The target is a Pseudomonas protein of the EscE/YscE/SsaE family, a co-chaperone for the needle protein of the type III secretion system. Its site is a largely helical surface of alanines, leucines and isoleucines, bordered by polar side chains.

The target sequence is: MMTALEQRLRREGAGYHTQLCNRLEQAQNDCKRRLQQGANPTQYQQWQQEAQAIDAALSILNTLKGAL

The starting design, an 80-residue minibinder, is: SEILKLLAEIYSVLMSAIPNSGSEQAKKMMKLGTKLYKVLKELIKQESEESEEIEELDERVNKAFKKGKKSAEKILKKNN

Predicted complex (target, then binder):
């Protein structure tokens, strides 16, 4: 029932949570950089959606911090 | 595609955590889950690879959505 990610969050705690957040923030920054450098309309939409997804995932990780 | 895998995994963890949550937490989790679900489906749809890996991610996200929705409805109904 538990995923590998969930097991690792339980076992390693705040360190792993911080690592995941840093990975997501880095990906978010890369995505924003691509948008600023210019993109065709299709890429722009994809990268905006990716950025929104990453932002939502960061919110989820913060919510899970208390629940795990 | 690595970031897409991570996002789908985080979504699955959120949906699996709903049954162990109080009703206020479950409401928040479903709200966040719905937001991420919508974007994940769009990203999966727009992924040009259309590989076996992407199909598996789509199935995983769909399963997680159904499971989480059922769990949240039970929790919120119970407290209503």
């Amino acid at each position: 029932m538990m995923t590998a990610l969930e097991q690792r969050l339980r076992r390693e705690g705040a360190g792993y949570h911080t690592q995941l957040c840093n990975r997501l923030e880095q990906a978010q920054n890369d995505c924003k950089r691509r948008l600023q450098q210019g993109a065709n309309p299709t890429q722009y939409q994809q990268w905006q959606q990716e950025a929104q997804a990453i932002d939502a995932a960061l919110s989820i990780l913060n919510t899970l911090k208390g629940a795990l | 595609s690595e970031i897409l895998k991570l996002l789908a995994e985080i979504y699955s963890v959120l949906m699996s955590a709903i049954p162990n949550s109080g009703s206020e937490q479950a409401k928040k989790m479903m709200k966040l889950g719905t937001k991420l679900y919508k974007v994940l489906k769009e990203l999966i749809k727009q992924e040009s690879e259309e590989s076996e890996e992407i199909e598996e991610l789509d199935e995983r996200v769909n399963k997680a959505f159904k499971k989480g929705k059922k769990s949240a409805e039970k929790i919120l109904k119970k407290n209503n």

All structures and changes in binding described here come from computation rather than measurement. At the start, the binder's first helix lays I3, L6, L7, I10, V13 and L14 against a patch that includes target L24, A53, A57, I60 and L64. Its second helix, from L32 to Q46, follows the target from I60 back to the target's own Q46. Each variant is made from the running best and compared with it, and its swaps are carried forward only if predicted binding improves.

Modeling suggests that, upon the swap L32→F in the second helix, the binder loses affinity for the target. The leucine rests against target S59 and I60, whereas the phenylalanine variant cannot be placed on the target with confidence. A rigid ring may fit poorly so close to the target helix.

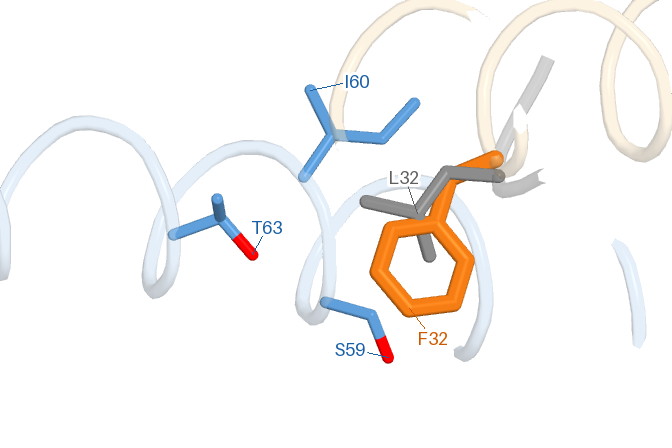
Binder L32→F is shown with the old side chain in gray, the new one in orange, and target S59, I60 and T63 in blue. In every panel, a dashed line is a polar contact in that particular model; the text follows the consensus of the predictions, so the two can differ.

With L43→F, farther along the same helix, predicted binding suffers. The leucine lies against target Q49 and E50, polar residues whose methylene groups offer some nonpolar surface. No reliable complex emerges with phenylalanine, so crowding by the larger side chain is only a possibility.

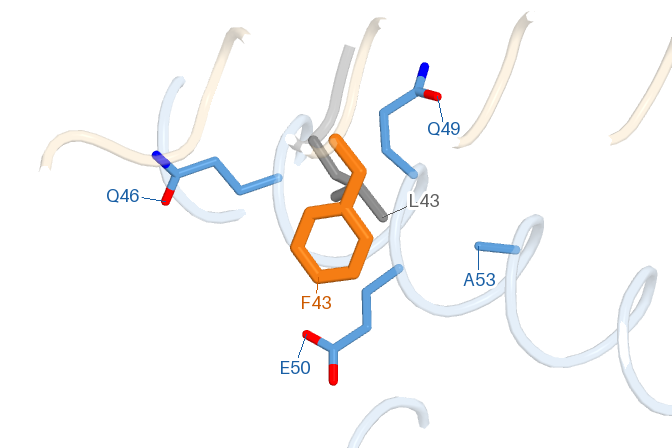
Binder L43→F is shown beside target Q46, Q49, E50 and A53.

The computed change in binding for L32→W is a decrease. Once tryptophan replaces the leucine that meets target S59 and I60, the binding arrangement becomes uncertain. Together with the phenylalanine result, this suggests that the position has little room for aromatic bulk.

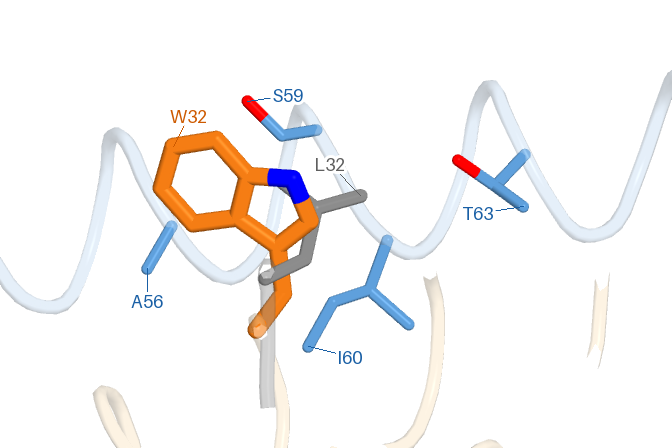
Binder L32→W is shown with target A56, S59, I60 and T63.

Set against the running best, a variant combining L6→Q, L7→F and E9→Q in the first helix ranks lower for predicted binding. Beforehand, binder L6 touches target L24, binder L7 covers target A53, and binder E9 only grazes target L5. The variant has no dependable placement, and the loss cannot be assigned to any one swap.

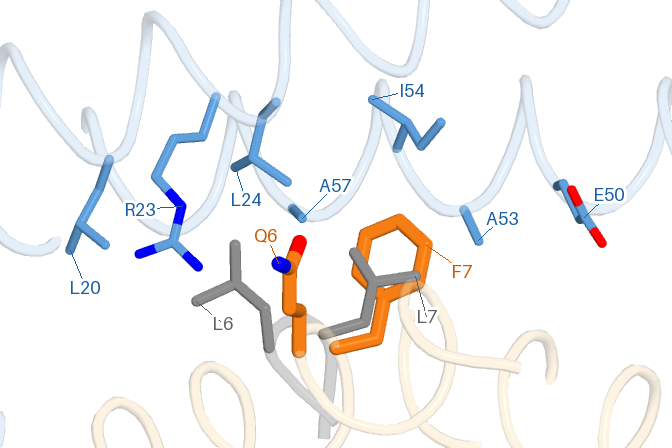
Binder L7→F and L6→Q are shown among target residues including R23, L24, A53 and I54.

Modeling suggests that with E9→H the binder keeps about the same affinity. The glutamate is at the limit of contact with target L5, and the histidine finds no lasting partner. In this design, the negative charge appears to contribute little.

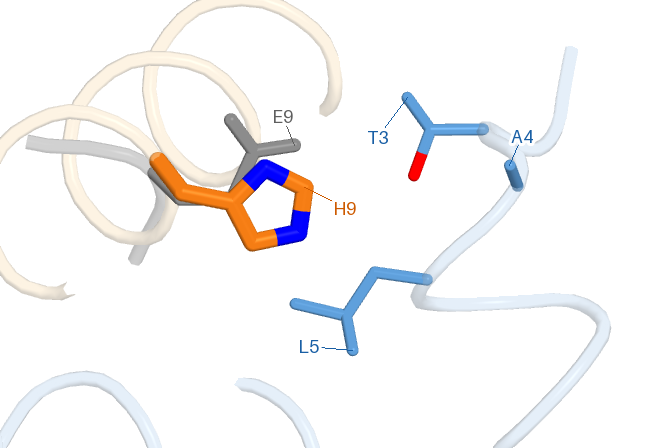
Binder E9→H is shown near target T3, A4 and L5.

With L6→A, binding is predicted to suffer. Leucine makes a hydrophobic contact with target L24, while the alanine variant yields no trustworthy model of the complex. A methyl group may simply be too short to support this end of the starting interface.

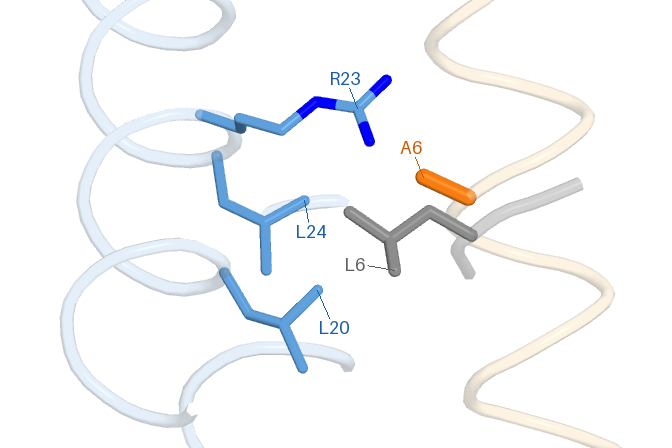
Binder L6→A is shown facing target L20, R23 and L24.

For L32→Q together with Q46→F, both in the binder's second helix, the computed change in binding is a large increase. Binder Q32 keeps the leucine's contact with target I60 and adds hydrogen bonds to target T63 and the backbone of S59. Its flexible stem and amide tip seem suited to a boundary between nonpolar and polar surface.

Binder F46 gives up the glutamine's hydrogen bond to target Q49 but spreads across target T42, Q45 and Q46. Binder L36 also gains contact with target A57. Either swap or both could account for the gain, and the pair enters the running best.

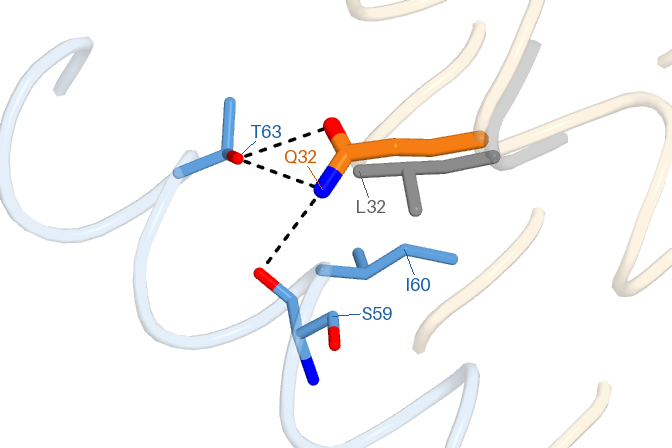
Binder L32→Q is shown with target S59, I60 and T63.

Compared with this running best, the F46→M variant ranks about equally for predicted binding. Methionine still covers target Q45 and Q46, exchanging T42 for Q49. Meanwhile binder K35 reaches target A56, and binder E42 leaves target Q49. An aromatic ring thus seems unnecessary here, although F46 stays.

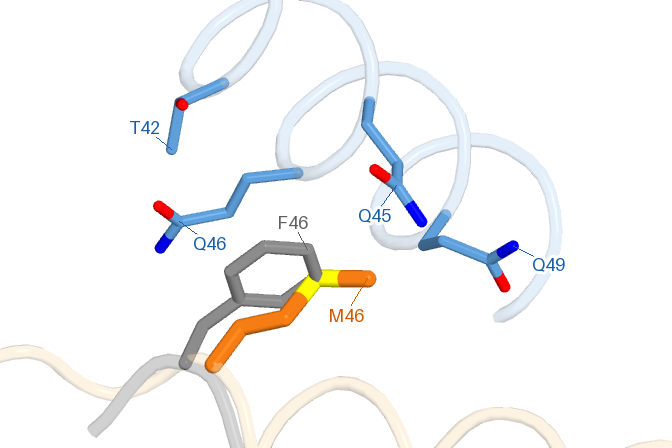
Binder F46→M is shown against target T42, Q45, Q46 and Q49.

Modeling suggests that, upon E9→V, the binder loses affinity. In the current running best, the glutamate both touches target L5 and forms a hydrogen bond to its backbone; valine keeps only the packing. Binder I3 gains target E50, but binder L36 and E42 lose target A57 and Q49, respectively. Histidine was tolerated when that hydrogen bond was absent, so the cost may reflect losing the bond, or valine's modest tendency to form helices.

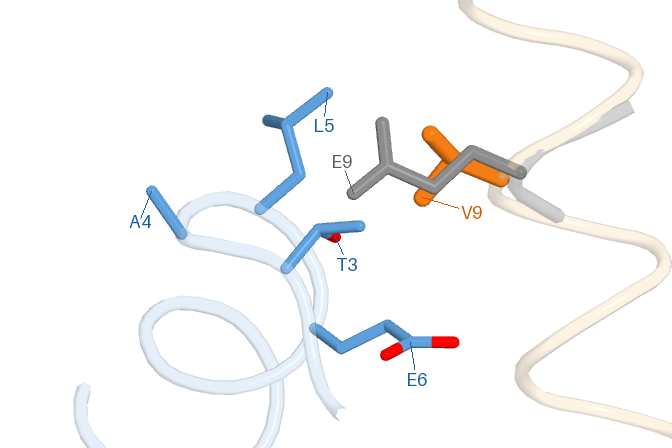
Binder E9→V is shown beside target T3, A4, L5 and E6.

With V13→A in the first helix, predicted binding improves. Valine meets target L5, E6 and L64, and alanine retains L5 and E6. Nearby, binder S16 acquires a hydrogen bond to the backbone of target M1. The smaller side chain may let the target's amino terminus settle against the binder, and alanine also suits a helix. A13 joins the running best.

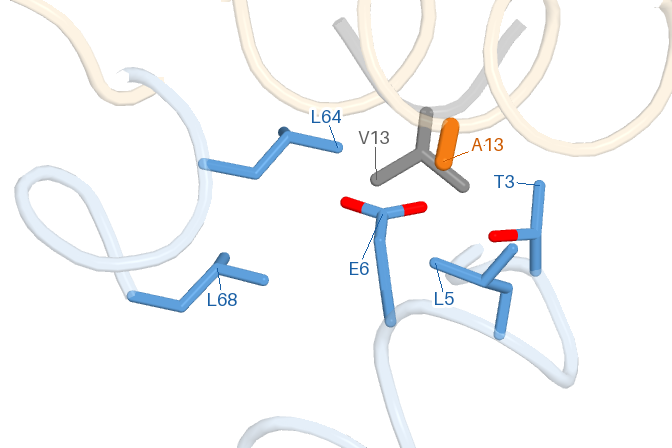
Binder V13→A is shown with target T3, L5, E6, L64 and L68.

For I10→M, Q25→V and K35→E together, the computed change in binding is a large decrease. Binder I10 nests among target L24, A57, I60 and L61, while methionine reaches only L5 and L61. In the second helix, position 25 skims target T63 and A67 with either residue, and position 35 has no stable partner before or after. Binder L7 loses target I54, binder A13 loses target E6, and the bond from binder S16 to target M1 disappears. Disrupted packing at position 10 is a plausible cause, though that swap is not tested alone.

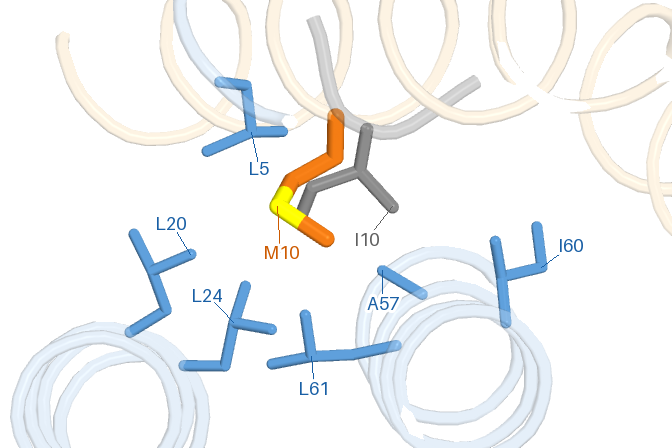
Binder I10→M is shown among target L5, L20, L24, A57, I60 and L61.

Set against the running best, the S12→G variant ranks about equally for predicted binding. Serine and glycine alike make only glancing contact with target T3, consistent with a position on the margin of the interface. S12 is retained.

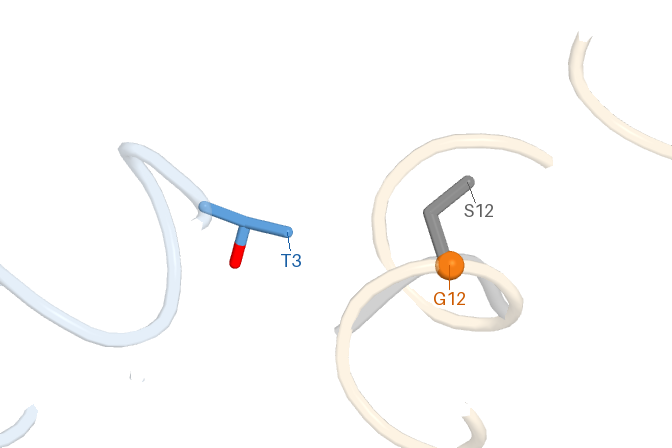
Binder S12→G is shown near target T3.

Modeling suggests that with L6→Q alone the binder roughly retains its affinity. Leucine's packing against target R23 and L24 gives way to a hydrogen bond with R23, and binder I10 loses touch with target L24. The polar contact may offset the lost packing in a way that alanine could not, although alanine was tried in an earlier design. L6 remains.

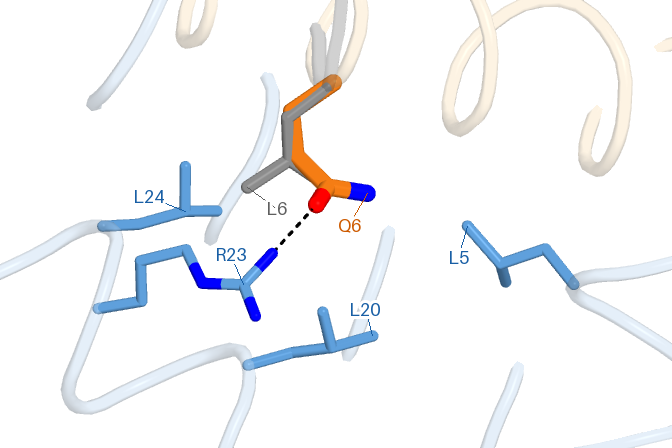
Binder L6→Q is shown with target L5, L20, R23 and L24.

With L36→Y in the second helix, predicted binding suffers. Both side chains cover target A53, A56, A57 and I60, so the differences lie elsewhere: binder M29 parts from target T63, and binder Q32 loses its bond to the backbone of target S59. Alanines allow a neighboring helix to approach closely, and the larger tyrosine may prop the helices apart.

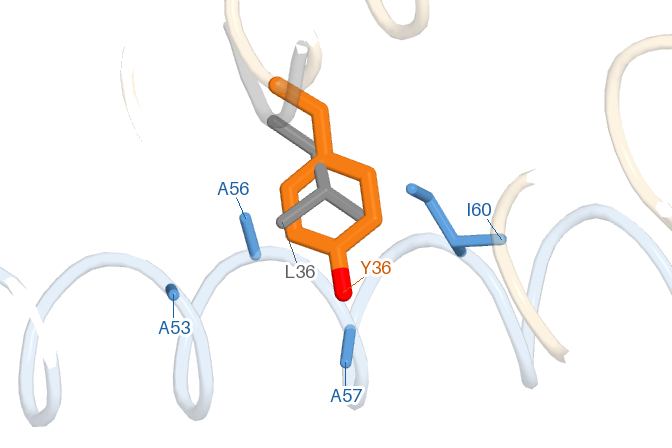
Binder L36→Y is shown over target A53, A56, A57 and I60.

For A17→Q, V39→D and L57→I together, the computed change in binding is an increase. Binder A17 scarcely reaches target E6 and L64, whereas glutamine forms a hydrogen bond to E6 and lies along E6, L64 and L68. Binder V39 rests on target Q49 and A53; aspartate keeps A53, touches Q52 and forms hydrogen bonds with Q49 and Q52, whose amides are natural donors to a carboxylate.

Binder position 57, in the third helix, has no consistent target contact in either form. The new polar pairings may outweigh the packing lost between binder I10 and target L24 and between binder A13 and target L5, but the individual contributions are unresolved. All three swaps pass into the running best.

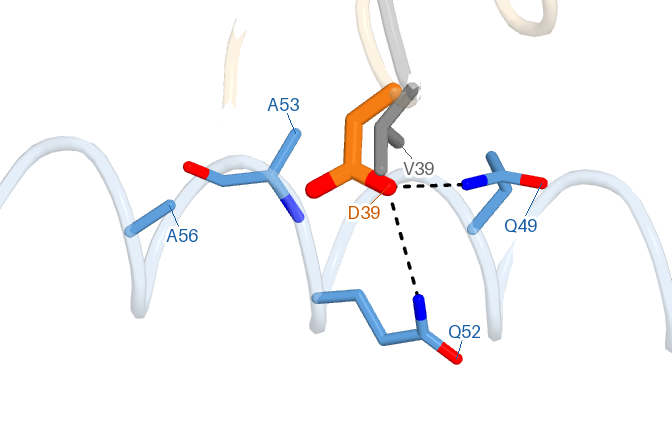
Binder V39→D is shown with target Q49, Q52, A53 and A56.

Compared with this running best, the variant carrying L6→I and Q17→D ranks far lower for predicted binding. Isoleucine keeps target L24 but loses L20. Aspartate still touches target L64, but it replaces the hydrogen bond to target E6 with a close approach of like charges. Binder S16 loses its bonds to target M1 and E6, and binder M29 leaves target T63, although binder A13 regains target L5. Repulsion is a likely contributor, but its effect cannot be separated from that of the isoleucine.

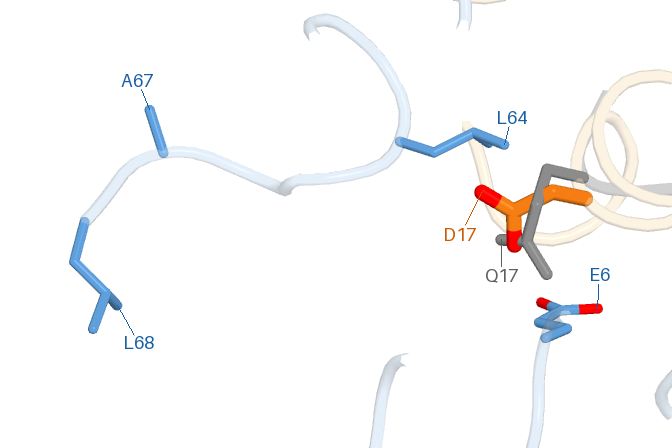
Binder Q17→D is shown beside target E6, L64, A67 and L68.

Modeling suggests that, upon L6→H and I10→V, the binder loses a great deal of affinity. Histidine trades packing against target L20 and L24 for a hydrogen bond to R23. Valine keeps target A57, I60 and L61, and both it and binder A13 pick up target L5. Farther away, binder S16 loses its bond to target M1, and binder Q32 its bonds to target S59. Together the swaps may shift how the whole binder sits.

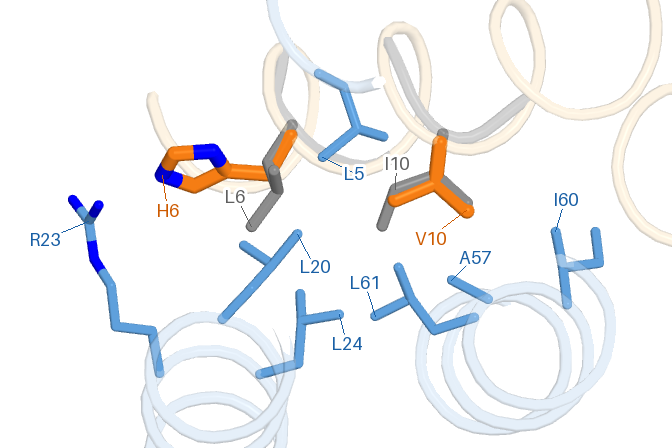
Binder I10→V and L6→H are shown among target residues including R23, L24, A57, I60 and L61.

With E9→L, S16→I and L43→T, predicted binding suffers greatly. In the running best, binder E9 only brushes target L5, binder S16 bonds to target E6 and the M1 backbone, and binder L43 lies against target Q49 and E50. Isoleucine lacks serine's hydroxyl, and threonine lacks leucine's reach, but the variant gives no reliable complex from which to judge what matters most.

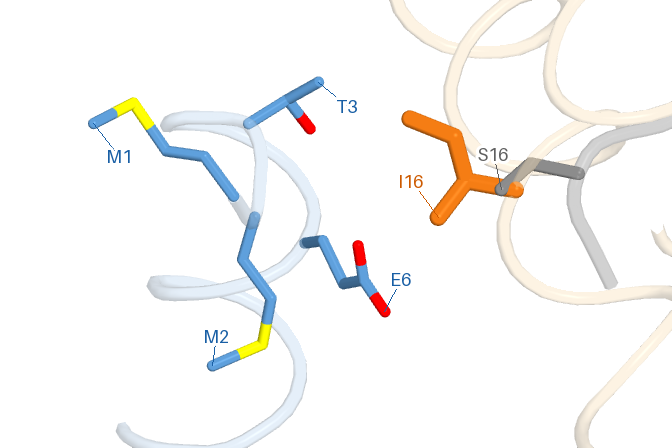
Binder S16→I is shown with target M1, M2, T3 and E6.

The best design overall carries V13→A, A17→Q, L32→Q, V39→D, Q46→F and L57→I. It is predicted to bind far better than the starting design, and its interface is modeled with confidence.

Its sequence is: SEILKLLAEIYSALMSQIPNSGSEQAKKMMKQGTKLYKDLKELIKFESEESEEIEEIDERVNKAFKKGKKSAEKILKKNN

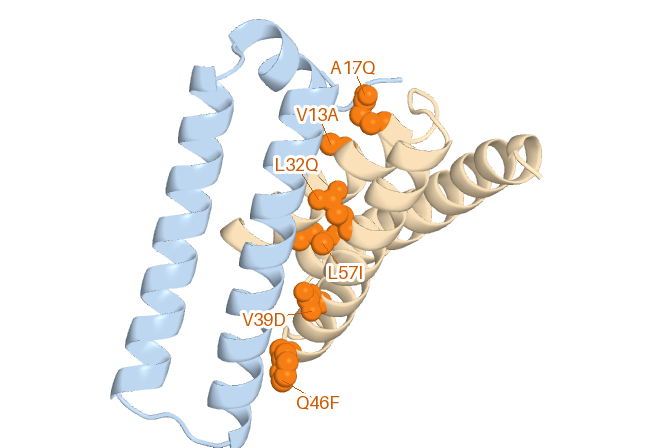
The whole final complex is shown with the target in pale blue, the binder in pale orange, and the side chains that differ from the start as orange spheres.

Against this target, the predictions favor an aliphatic center bordered by hydrogen bonds. Binder L7, I10, L14 and L36 cover the patch formed by target A53, I54, A56, A57, I60 and L61, while binder I3 and L6 extend the packing to target A27, L24 and L20. Leucine is preferred to tyrosine at binder position 36, and alanine to valine at 13. Isoleucine is the safest choice at 10, though its replacements appear only alongside other swaps.

Around that center, the favored binder offers S16 and Q17 to target E6, Q32 to target S59 and T63, and D39 to target Q49 and Q52. Its E2 forms a salt bridge with target R23. Binder L43 and a sizable nonpolar residue at 46, either phenylalanine or methionine, cover the glutamine-rich end of the site. The support for binder Q17, Q32, D39 and F46 comes largely from combined swaps.

The predictions argue against aromatic bulk at binder positions 32, 36 and 43, alanine at 6, valine at 9 and, less directly, a negative charge facing target E6. They favor side chains that fit their own patch of the target while leaving the binder's other hydrogen bonds intact.